A nanobody against a CENP-V/GFA domain-containing protein

The site on this CENP-V/GFA domain-containing protein posed a mixed chemical problem. Strand backbone offered hydrogen bonds, while greasy side chains lay close to charged ones of both signs. A binder had to cover the nonpolar surface without stranding the polar groups. All structures and binding effects described here were predicted by computer, and none was measured in a laboratory.

Target sequence: MIYQGSCHCGAITFEVEAPDEVEVENCNCSICNMSGFLHLIVPQHHFRLISGADNITTYTFNTGVAKHTFCKTCGIKPFYIPRSNPDGVDVNLRCLTPQPKAVKIVAFDGQNWEQHAYTLAHKSL

Starting nanobody: EVQLVESGGGLVQAGGSLRLSCVASGITLGDGNMAWYRQPPGNERDWVATIADGVTYYADSVKGRFTVSRDNAKNTLYLQMNSLEPEDTATYYCWDLRENIWGQGTLVTVSS

Predicted structure:
């Protein structure tokens, strides 16, 4: 299935190839919880940023290892590239239209991301 | 370190053609999501074309006239621009999703 994605203001647009039924991670780290980000990790070739690269702003904190990307106009975080899955893209499920037919939300311990990231590695292959 | 370097810009008359190149170093382009943007004088940067995993997208203003492609053996992204119009005058930039990095730009001037 090909899903359409965007930030709220439409400046950033993309497409995502994903199944009709998806499993997404609800991460307990502060930035993911505060942003409401539901992790749909896909291989890089299943993600296509169409337009709006010039509207992306990047936020880093602590060690700076994770680079969180937002729309500089509306503040929505539509996706980012996690360092743990460098050949993949971490898409915010909430930014897709339409939504997948079935969504399984699983808790993920993002406060210990590096210890658990290997369990998600298959999702970006 | 990762770099993108555009070239091939110049002065061309309306109706003419140019081929822009964007050579990557420090990263292998592969099937990656890359794009061309342009900034007309005095204006904001506009999206032109995108290539990702063999799929291409074009802004309506260039569809049918411009073609984006890549040659992985040369680690290079191309933009073939045909039937150029004065409105195509801009500095053209390439961009890579993986590193979220821009090139320095190459100026295209289309005269009537």
């Amino acid at each position: 299935m090909i899903y359409q994605g965007s930030c709220h203001c439409g400046a950033i647009t993309f497409e995502v190839e994903a199944p009709d039924e998806v499993e997404v991670e609800n991460c307990n780290c502060s930035i993911c919880n505060m942003s409401g980000f539901l992790h749909l990790i896909v291989p890089q070739h299943h993600f296509r940023l169409i337009s709006g690269a010039d509207n992306i702003t990047t936020y880093t904190f602590n060690t700076g290892v994770a680079k969180h990307t937002f729309c500089k106009t509306c503040g929505i975080k539509p996706f980012y590239i996690p360092r743990s899955n460098p050949d993949g893209v971490d898409v915010n499920l909430r930014c897709l239209t339409p939504q997948p037919k079935a969504v399984k939300i699983v808790a993920f311990d993002g406060q210990n991301w590096e210890q658990h990231a290997y369990t998600l590695a298959h999702k970006s292959l | 370190e990762v770099q993108l370097v555009e070239s091939g810009g110049g002065l061309v008359q309306a109706g003419g053609s140019l081929r822009l190149s964007c050579v990557a170093s420090g990263i292998t382009l592969g099937d990656g999501n890359m794009a061309w943007y342009r900034q007309p004088p005095g204006n904001e940067r506009d999206w032109v074309a995108t290539i990702a995993d063999g799929v291409t997208y074009y802004a309506d203003s260039v569809k049918g006239r411009f073609t984006v492609s890549r040659d992985n053996a040369k680690n290079t992204l191309y933009l073939q621009m045909n039937s150029l119009e004065p409105e195509d005058t801009a500095t053209y930039y390439c961009w890579d999703l993986r590193e979220n990095i821009w090139g320095q730009g190459t100026l295209v001037t289309v005269s009537s």

Residues are numbered sequentially along each chain, without an antibody scheme. Every mutation was made in the nanobody, on the best design so far, called the template.

1. Asp53Leu with Trp95Leu scored far below the starting design. The nanobody's Asp53, in CDR2, had rested against target His45, and Trp95, in CDR3, against target Leu49 and Ala53. The variant could not be placed reliably on the target. Losing the broad indole ring may have mattered, but the paired mutations left the cause open.

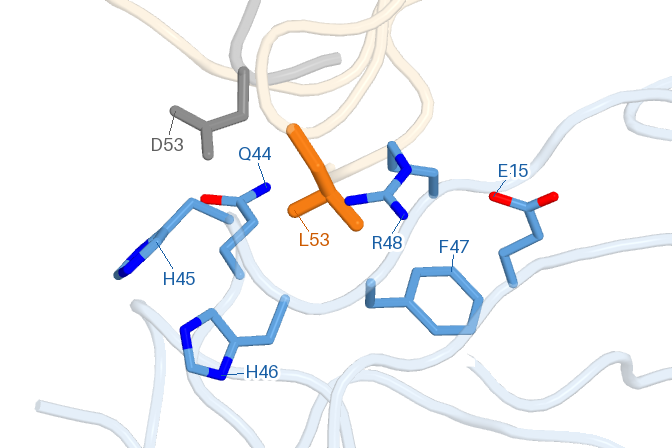
Asp53Leu near target His45 and Arg48, with the variant laid onto the template's pose, the old side chain gray, the new one orange and target residues blue. Here and below, any dashes link polar atoms that lie close in one sampled model; a bond that most other predictions lack is treated as absent in the text.

2. With Asp53Gly and Leu97Met, the modelled interaction got weaker. Gly53 only grazed target His45. In CDR3, Leu97 had touched target Phe47 and Phe79, whereas the flexible methionine reached Phe47 and Val89. The nanobody's Asn33, in CDR1, also stopped leaning on target Arg48 and Leu49 and gained hydrogen bonds to the backbone of Gln44 and Phe47. Neither mutation could be blamed individually.

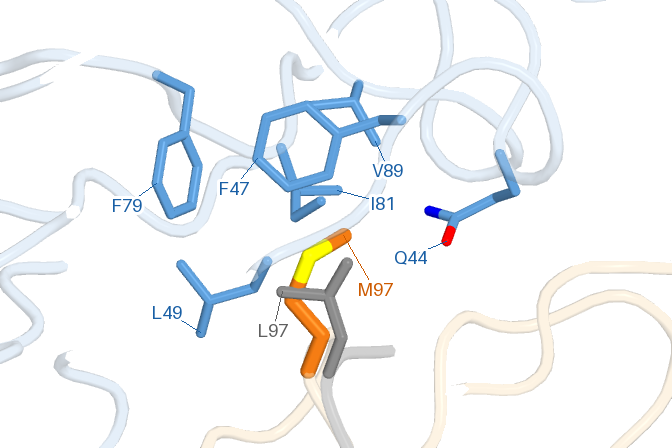
Leu97Met among target Phe47, Phe79 and Val89.

3. Asp53Leu alone scored below the template. Leucine still touched target His45, but the nanobody's Asn33 turned to target Gln44, giving up its contacts with Arg48 and Leu49, including a backbone hydrogen bond. That rearrangement may explain the loss. The drop was smaller than in step 1, suggesting that Trp95Leu had added damage there.

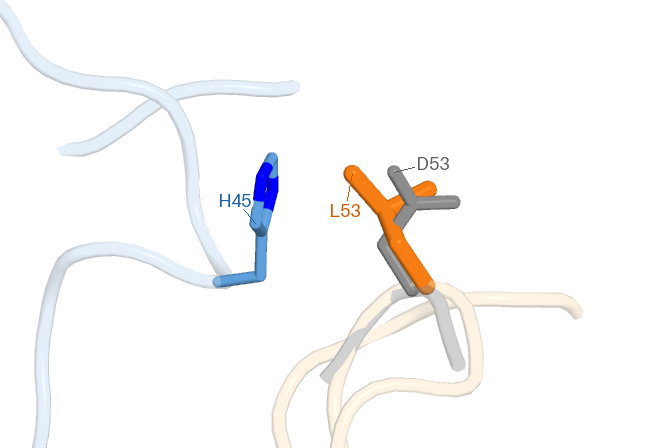
Asp53Leu beside target His45, with the old binder laid onto the new pose.

4. Asn33Ile with Val55Gly scored far below the template, and no dependable binding arrangement emerged. Asn33 had hydrogen-bonded to the backbone of target Leu49, which an isoleucine side chain cannot do. Val55, in CDR2, had lain against target Arg48, and glycine left no side chain to cover it. Either loss could have contributed.

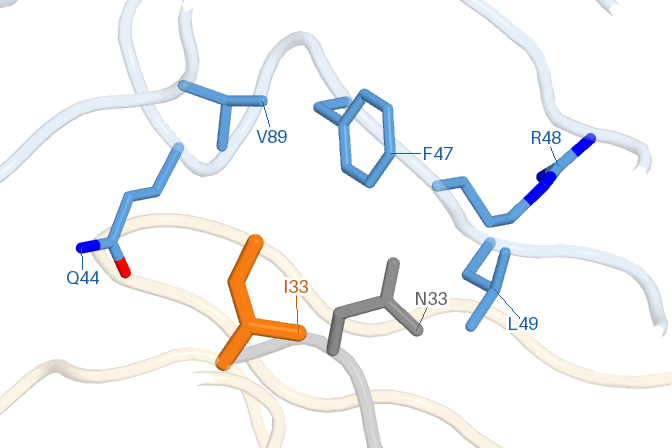
Asn33Ile near target Phe47, Arg48 and Leu49.

5. Combining Asn33Ile with Asp53Gly made the modelled interaction much weaker. The template's contacts from these positions to target Arg48, Leu49 and His45 could not be followed into the variant, whose placement was uncertain. Asn33Ile was common to this step and the previous one, casting suspicion on it without isolating it.

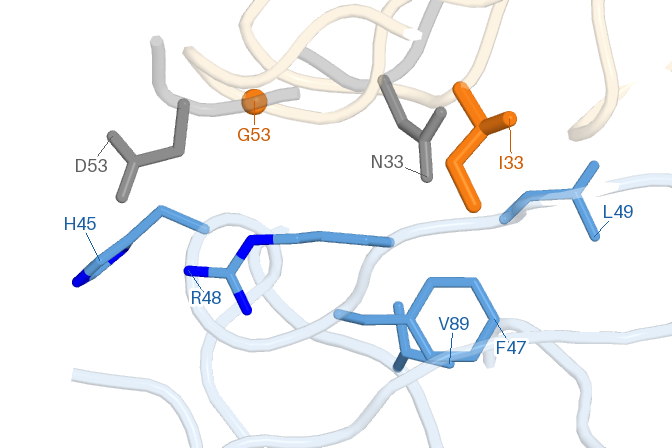
Asn33Ile and Asp53Gly near target His45, Arg48 and Leu49.

6. Val55Leu scored above the template and became the new one. Both residues lay against target Arg48, so no new partner explained the gain. Arginine carries its charge at the end of a nonpolar stalk, and the longer leucine may have covered that stalk better.

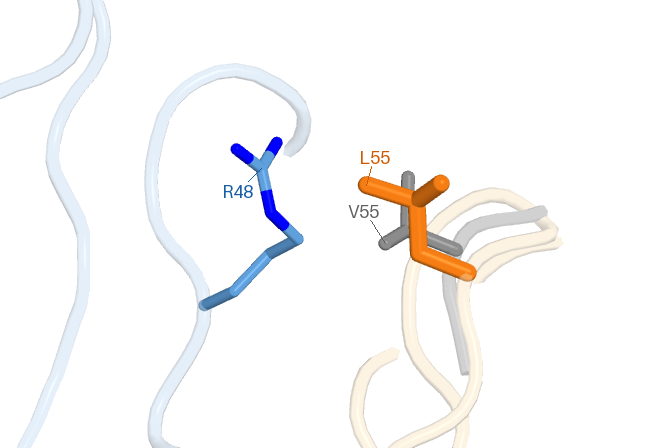
Val55Leu against target Arg48.

7. Asp53Asn left the modelled interaction much weaker, with no trustworthy pose. The mutation kept roughly the same shape beside target His45 while removing a negative charge. That charge might have suited nearby Arg48, but leucine had also removed it at a smaller cost, so the contacts did not explain the size of the drop.

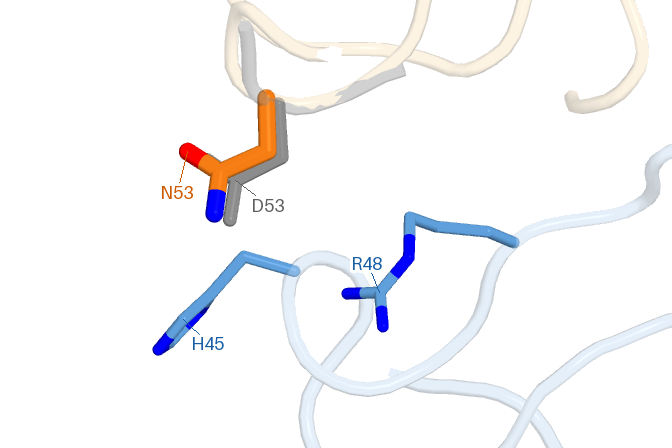
Asp53Asn near target His45 and Arg48, with the variant laid onto the template's pose.

8. Tyr57Met with Arg98Leu scored far below the template. Tyr57, in CDR2, had hydrogen-bonded to target Glu15 and Arg48 and touched both, as well as Ile50. Arg98, in CDR3, had rested on target Gln44. The variant found no convincing placement, perhaps because two polar side chains became greasy ones beside polar partners, though their effects could not be separated.

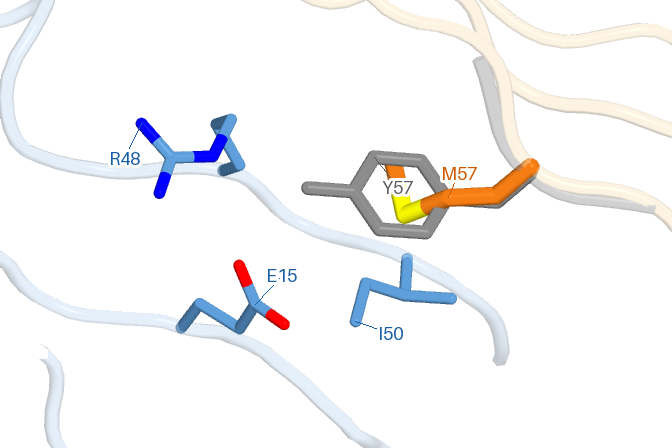
Tyr57Met near target Glu15, Arg48 and Ile50, with the variant laid onto the template's pose.

9. With Tyr57Glu alone, the modelled interaction got much weaker and the pose became unreliable. Tyrosine's neutral hydroxyl can both donate and accept hydrogen bonds, which suited the oppositely charged target Glu15 and Arg48. Glutamate might attract the arginine, but it would be expected to repel Glu15, and it offered no ring to cover Ile50.

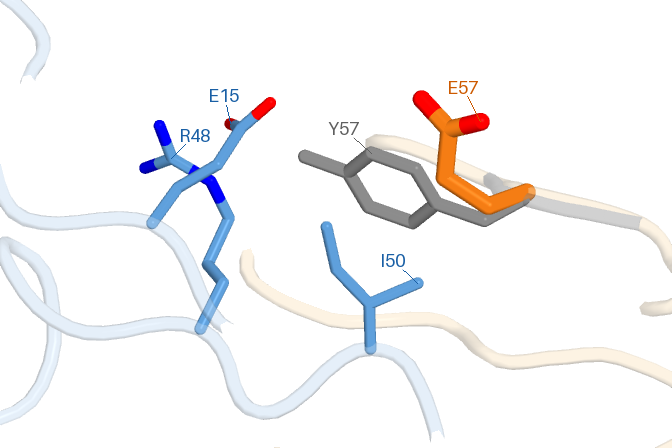
Tyr57Glu near target Glu15, Arg48 and Ile50, with the variant laid onto the template's pose.

10. Thr50His with Leu55Ile scored about level with the template, which was kept. Thr50, in CDR2, had touched target Ile50 and hydrogen-bonded to its backbone. In a shifted pose, His50 met target Arg48, and Ile55 lay against His45 in place of Arg48. The nanobody's Asn33 left Arg48 and Leu49 and, along with Asp31, hydrogen-bonded to target Gln44. The new contacts apparently offset those lost.

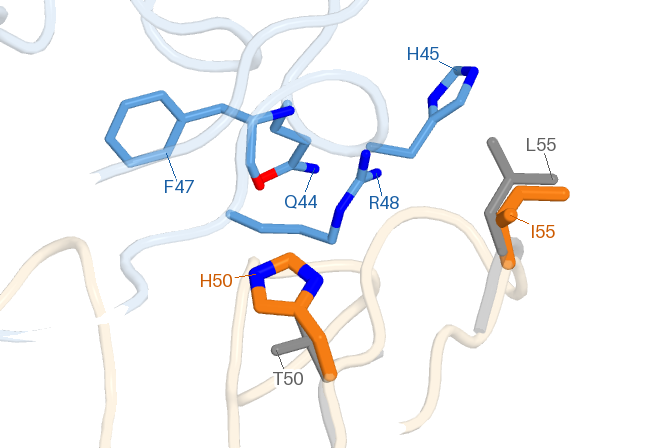
Thr50His and Leu55Ile near target His45 and Arg48, with the old binder laid onto the new pose.

11. Asn33Lys with Thr50Ile scored far below the template, and the complex could not be modelled with confidence. Both original side chains had hydrogen-bonded to the target backbone, at Leu49 and Ile50 respectively. Isoleucine lacked threonine's hydroxyl, and lysine would have brought a long, positive side chain near target Arg48. Both were plausible causes.

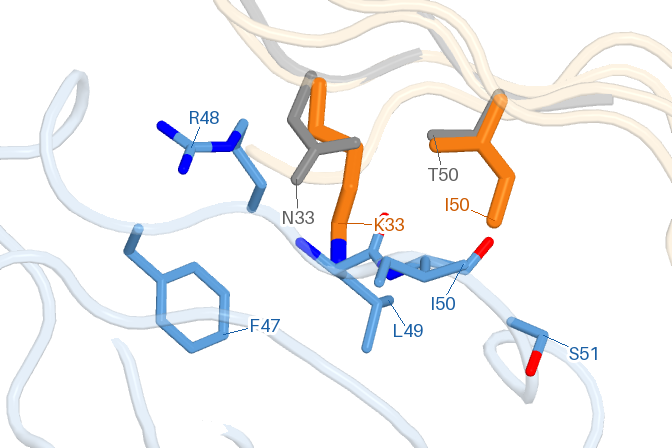
Asn33Lys and Thr50Ile near target Arg48, Leu49 and Ile50, with the variant laid onto the template's pose.

12. With Asp53Gly and Leu97Phe, the modelled interaction got stronger, and both mutations joined Leu55 in the template. Gly53 gave up the contact with target His45 and made no lasting replacement. Leu97 had touched target Phe47 and Ile81 in the outgoing template, whereas phenylalanine reached Phe47, Leu49, Phe79, Ile81 and Val89. Better filling of this hydrophobic pocket was the likeliest explanation, although neither mutation was tested alone.

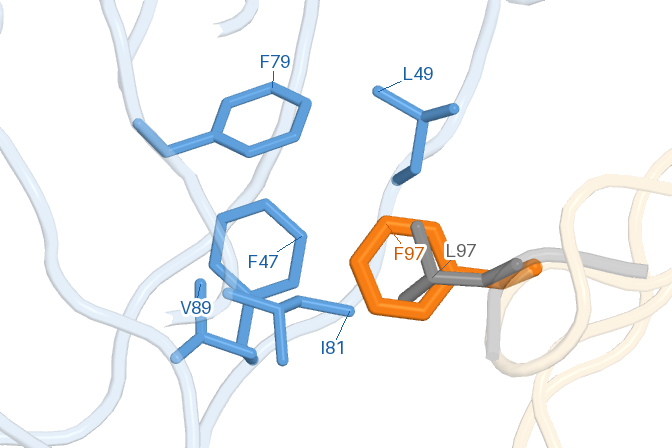
Leu97Phe among target Phe47, Leu49, Phe79, Ile81 and Val89.

13. Gly32Phe with Asn33Ile scored far below the new template and gave no credible pose. Gly32 had made no persistent target contact, but a bulky ring there could have distorted CDR1. Isoleucine again removed the amide that had bonded to the backbone of target Leu49. The two effects remained entangled.

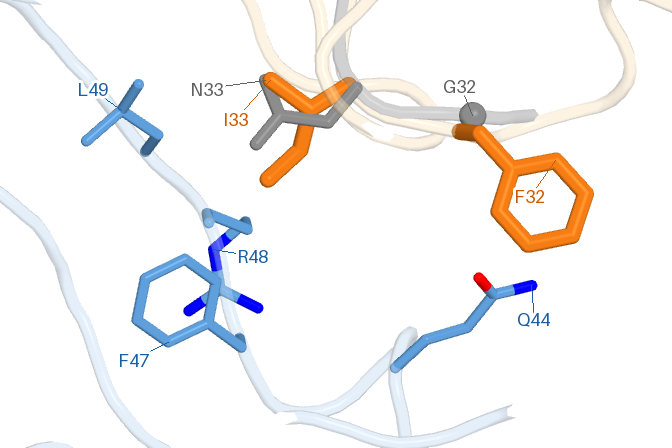
Gly32Phe and Asn33Ile near target Arg48 and Leu49, with the variant laid onto the template's pose.

14. Phe97Trp made the modelled interaction much weaker. Phenylalanine had nestled among target Phe47, Leu49, Phe79, Ile81 and Val89, while the tryptophan variant could not be positioned with any certainty. The pocket may have been too small for a double ring, or poorly suited to its polar NH group.

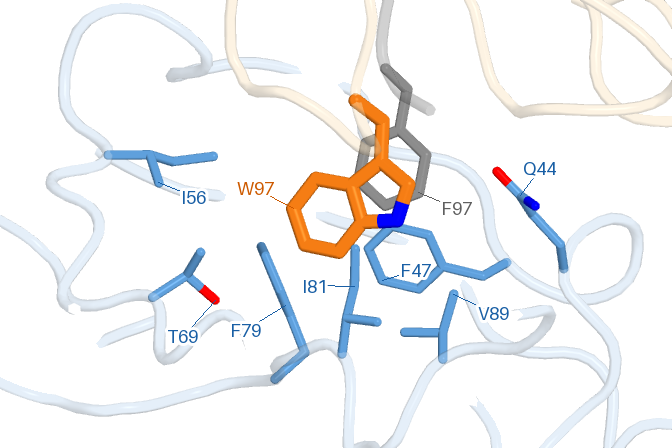
Phe97Trp near target Phe47, Phe79, Ile81 and Val89.

15. Tyr57Glu, now made on the template carrying Phe97, scored far below it. Tyrosine had hydrogen-bonded to target Glu15 and Arg48 and touched Ile50. This time a pose was obtained, and it put Glu57 close to the like charge of Glu15, supporting the repulsion inferred in step 9. The nanobody's Asn33 also lost its hold on target Arg48 and Leu49 and bonded to the Phe47 backbone.

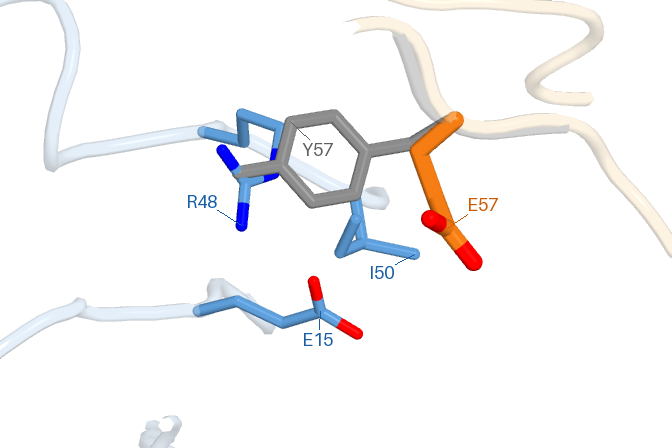
Tyr57Glu near target Glu15, Arg48 and Ile50, with the old binder laid onto the new pose.

16. With Asn33Phe, the modelled interaction got much weaker, and no reliable pose remained. Asparagine had fitted against target Arg48 and Leu49 while hydrogen-bonding to the Leu49 backbone. Phenylalanine added bulk and could not make that bond. This single mutation, consistent with the isoleucine and lysine variants, suggested that the position needed a compact polar side chain.

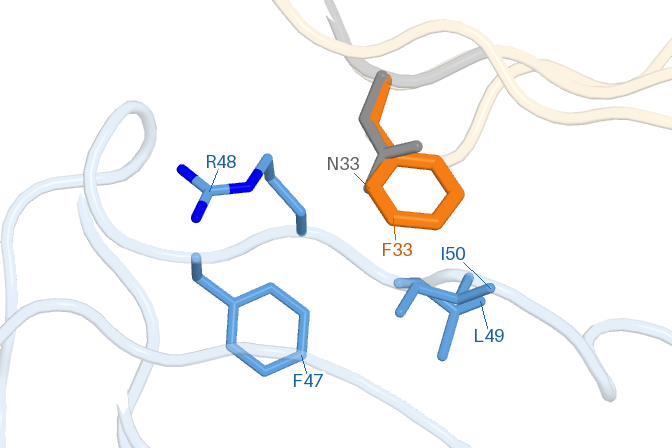
Asn33Phe near target Arg48 and Leu49, with the variant laid onto the template's pose.

The best design was the template from step 12, carrying Asp53Gly, Val55Leu and Leu97Phe. It scored above the start, and its interface was predicted with moderate confidence.

Final nanobody: EVQLVESGGGLVQAGGSLRLSCVASGITLGDGNMAWYRQPPGNERDWVATIAGGLTYYADSVKGRFTVSRDNAKNTLYLQMNSLEPEDTATYYCWDFRENIWGQGTLVTVSS

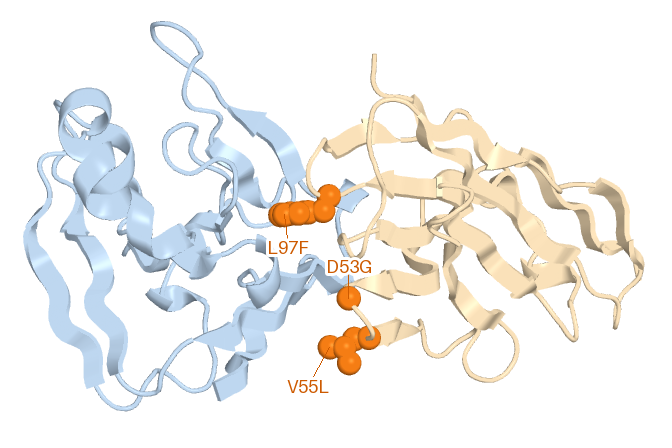
The whole final complex, with the target pale blue, the binder pale orange and side chains that differ from the start as orange spheres.

The predictions favored a binder that hydrogen-bonded along the target's backbone while covering the nonpolar surface beside it. Nanobody Asn33 bonded to target Leu49, Thr50 and Trp47 to Ile50, and Tyr37 to Gly52 and Ala53, while Trp95 and Trp102 added aromatic cover around target Ala53 and Arg98 bonded to Gln44 and Gly88. Of these, Asn33 had the clearest support; Thr50 was replaceable in a shifted pose, and the framework residues were never varied.

Elsewhere, the predictions favored leucine at nanobody position 55 against target Arg48, a neutral, hydrogen-bonding aromatic at 57 between target Glu15 and Arg48, and phenylalanine at 97 in the hydrophobic pocket, paired with glycine at 53. They argued against bulky or greasy residues at 33, leucine or asparagine at 53, a negative charge at 57, and a ring as large as tryptophan's at 97.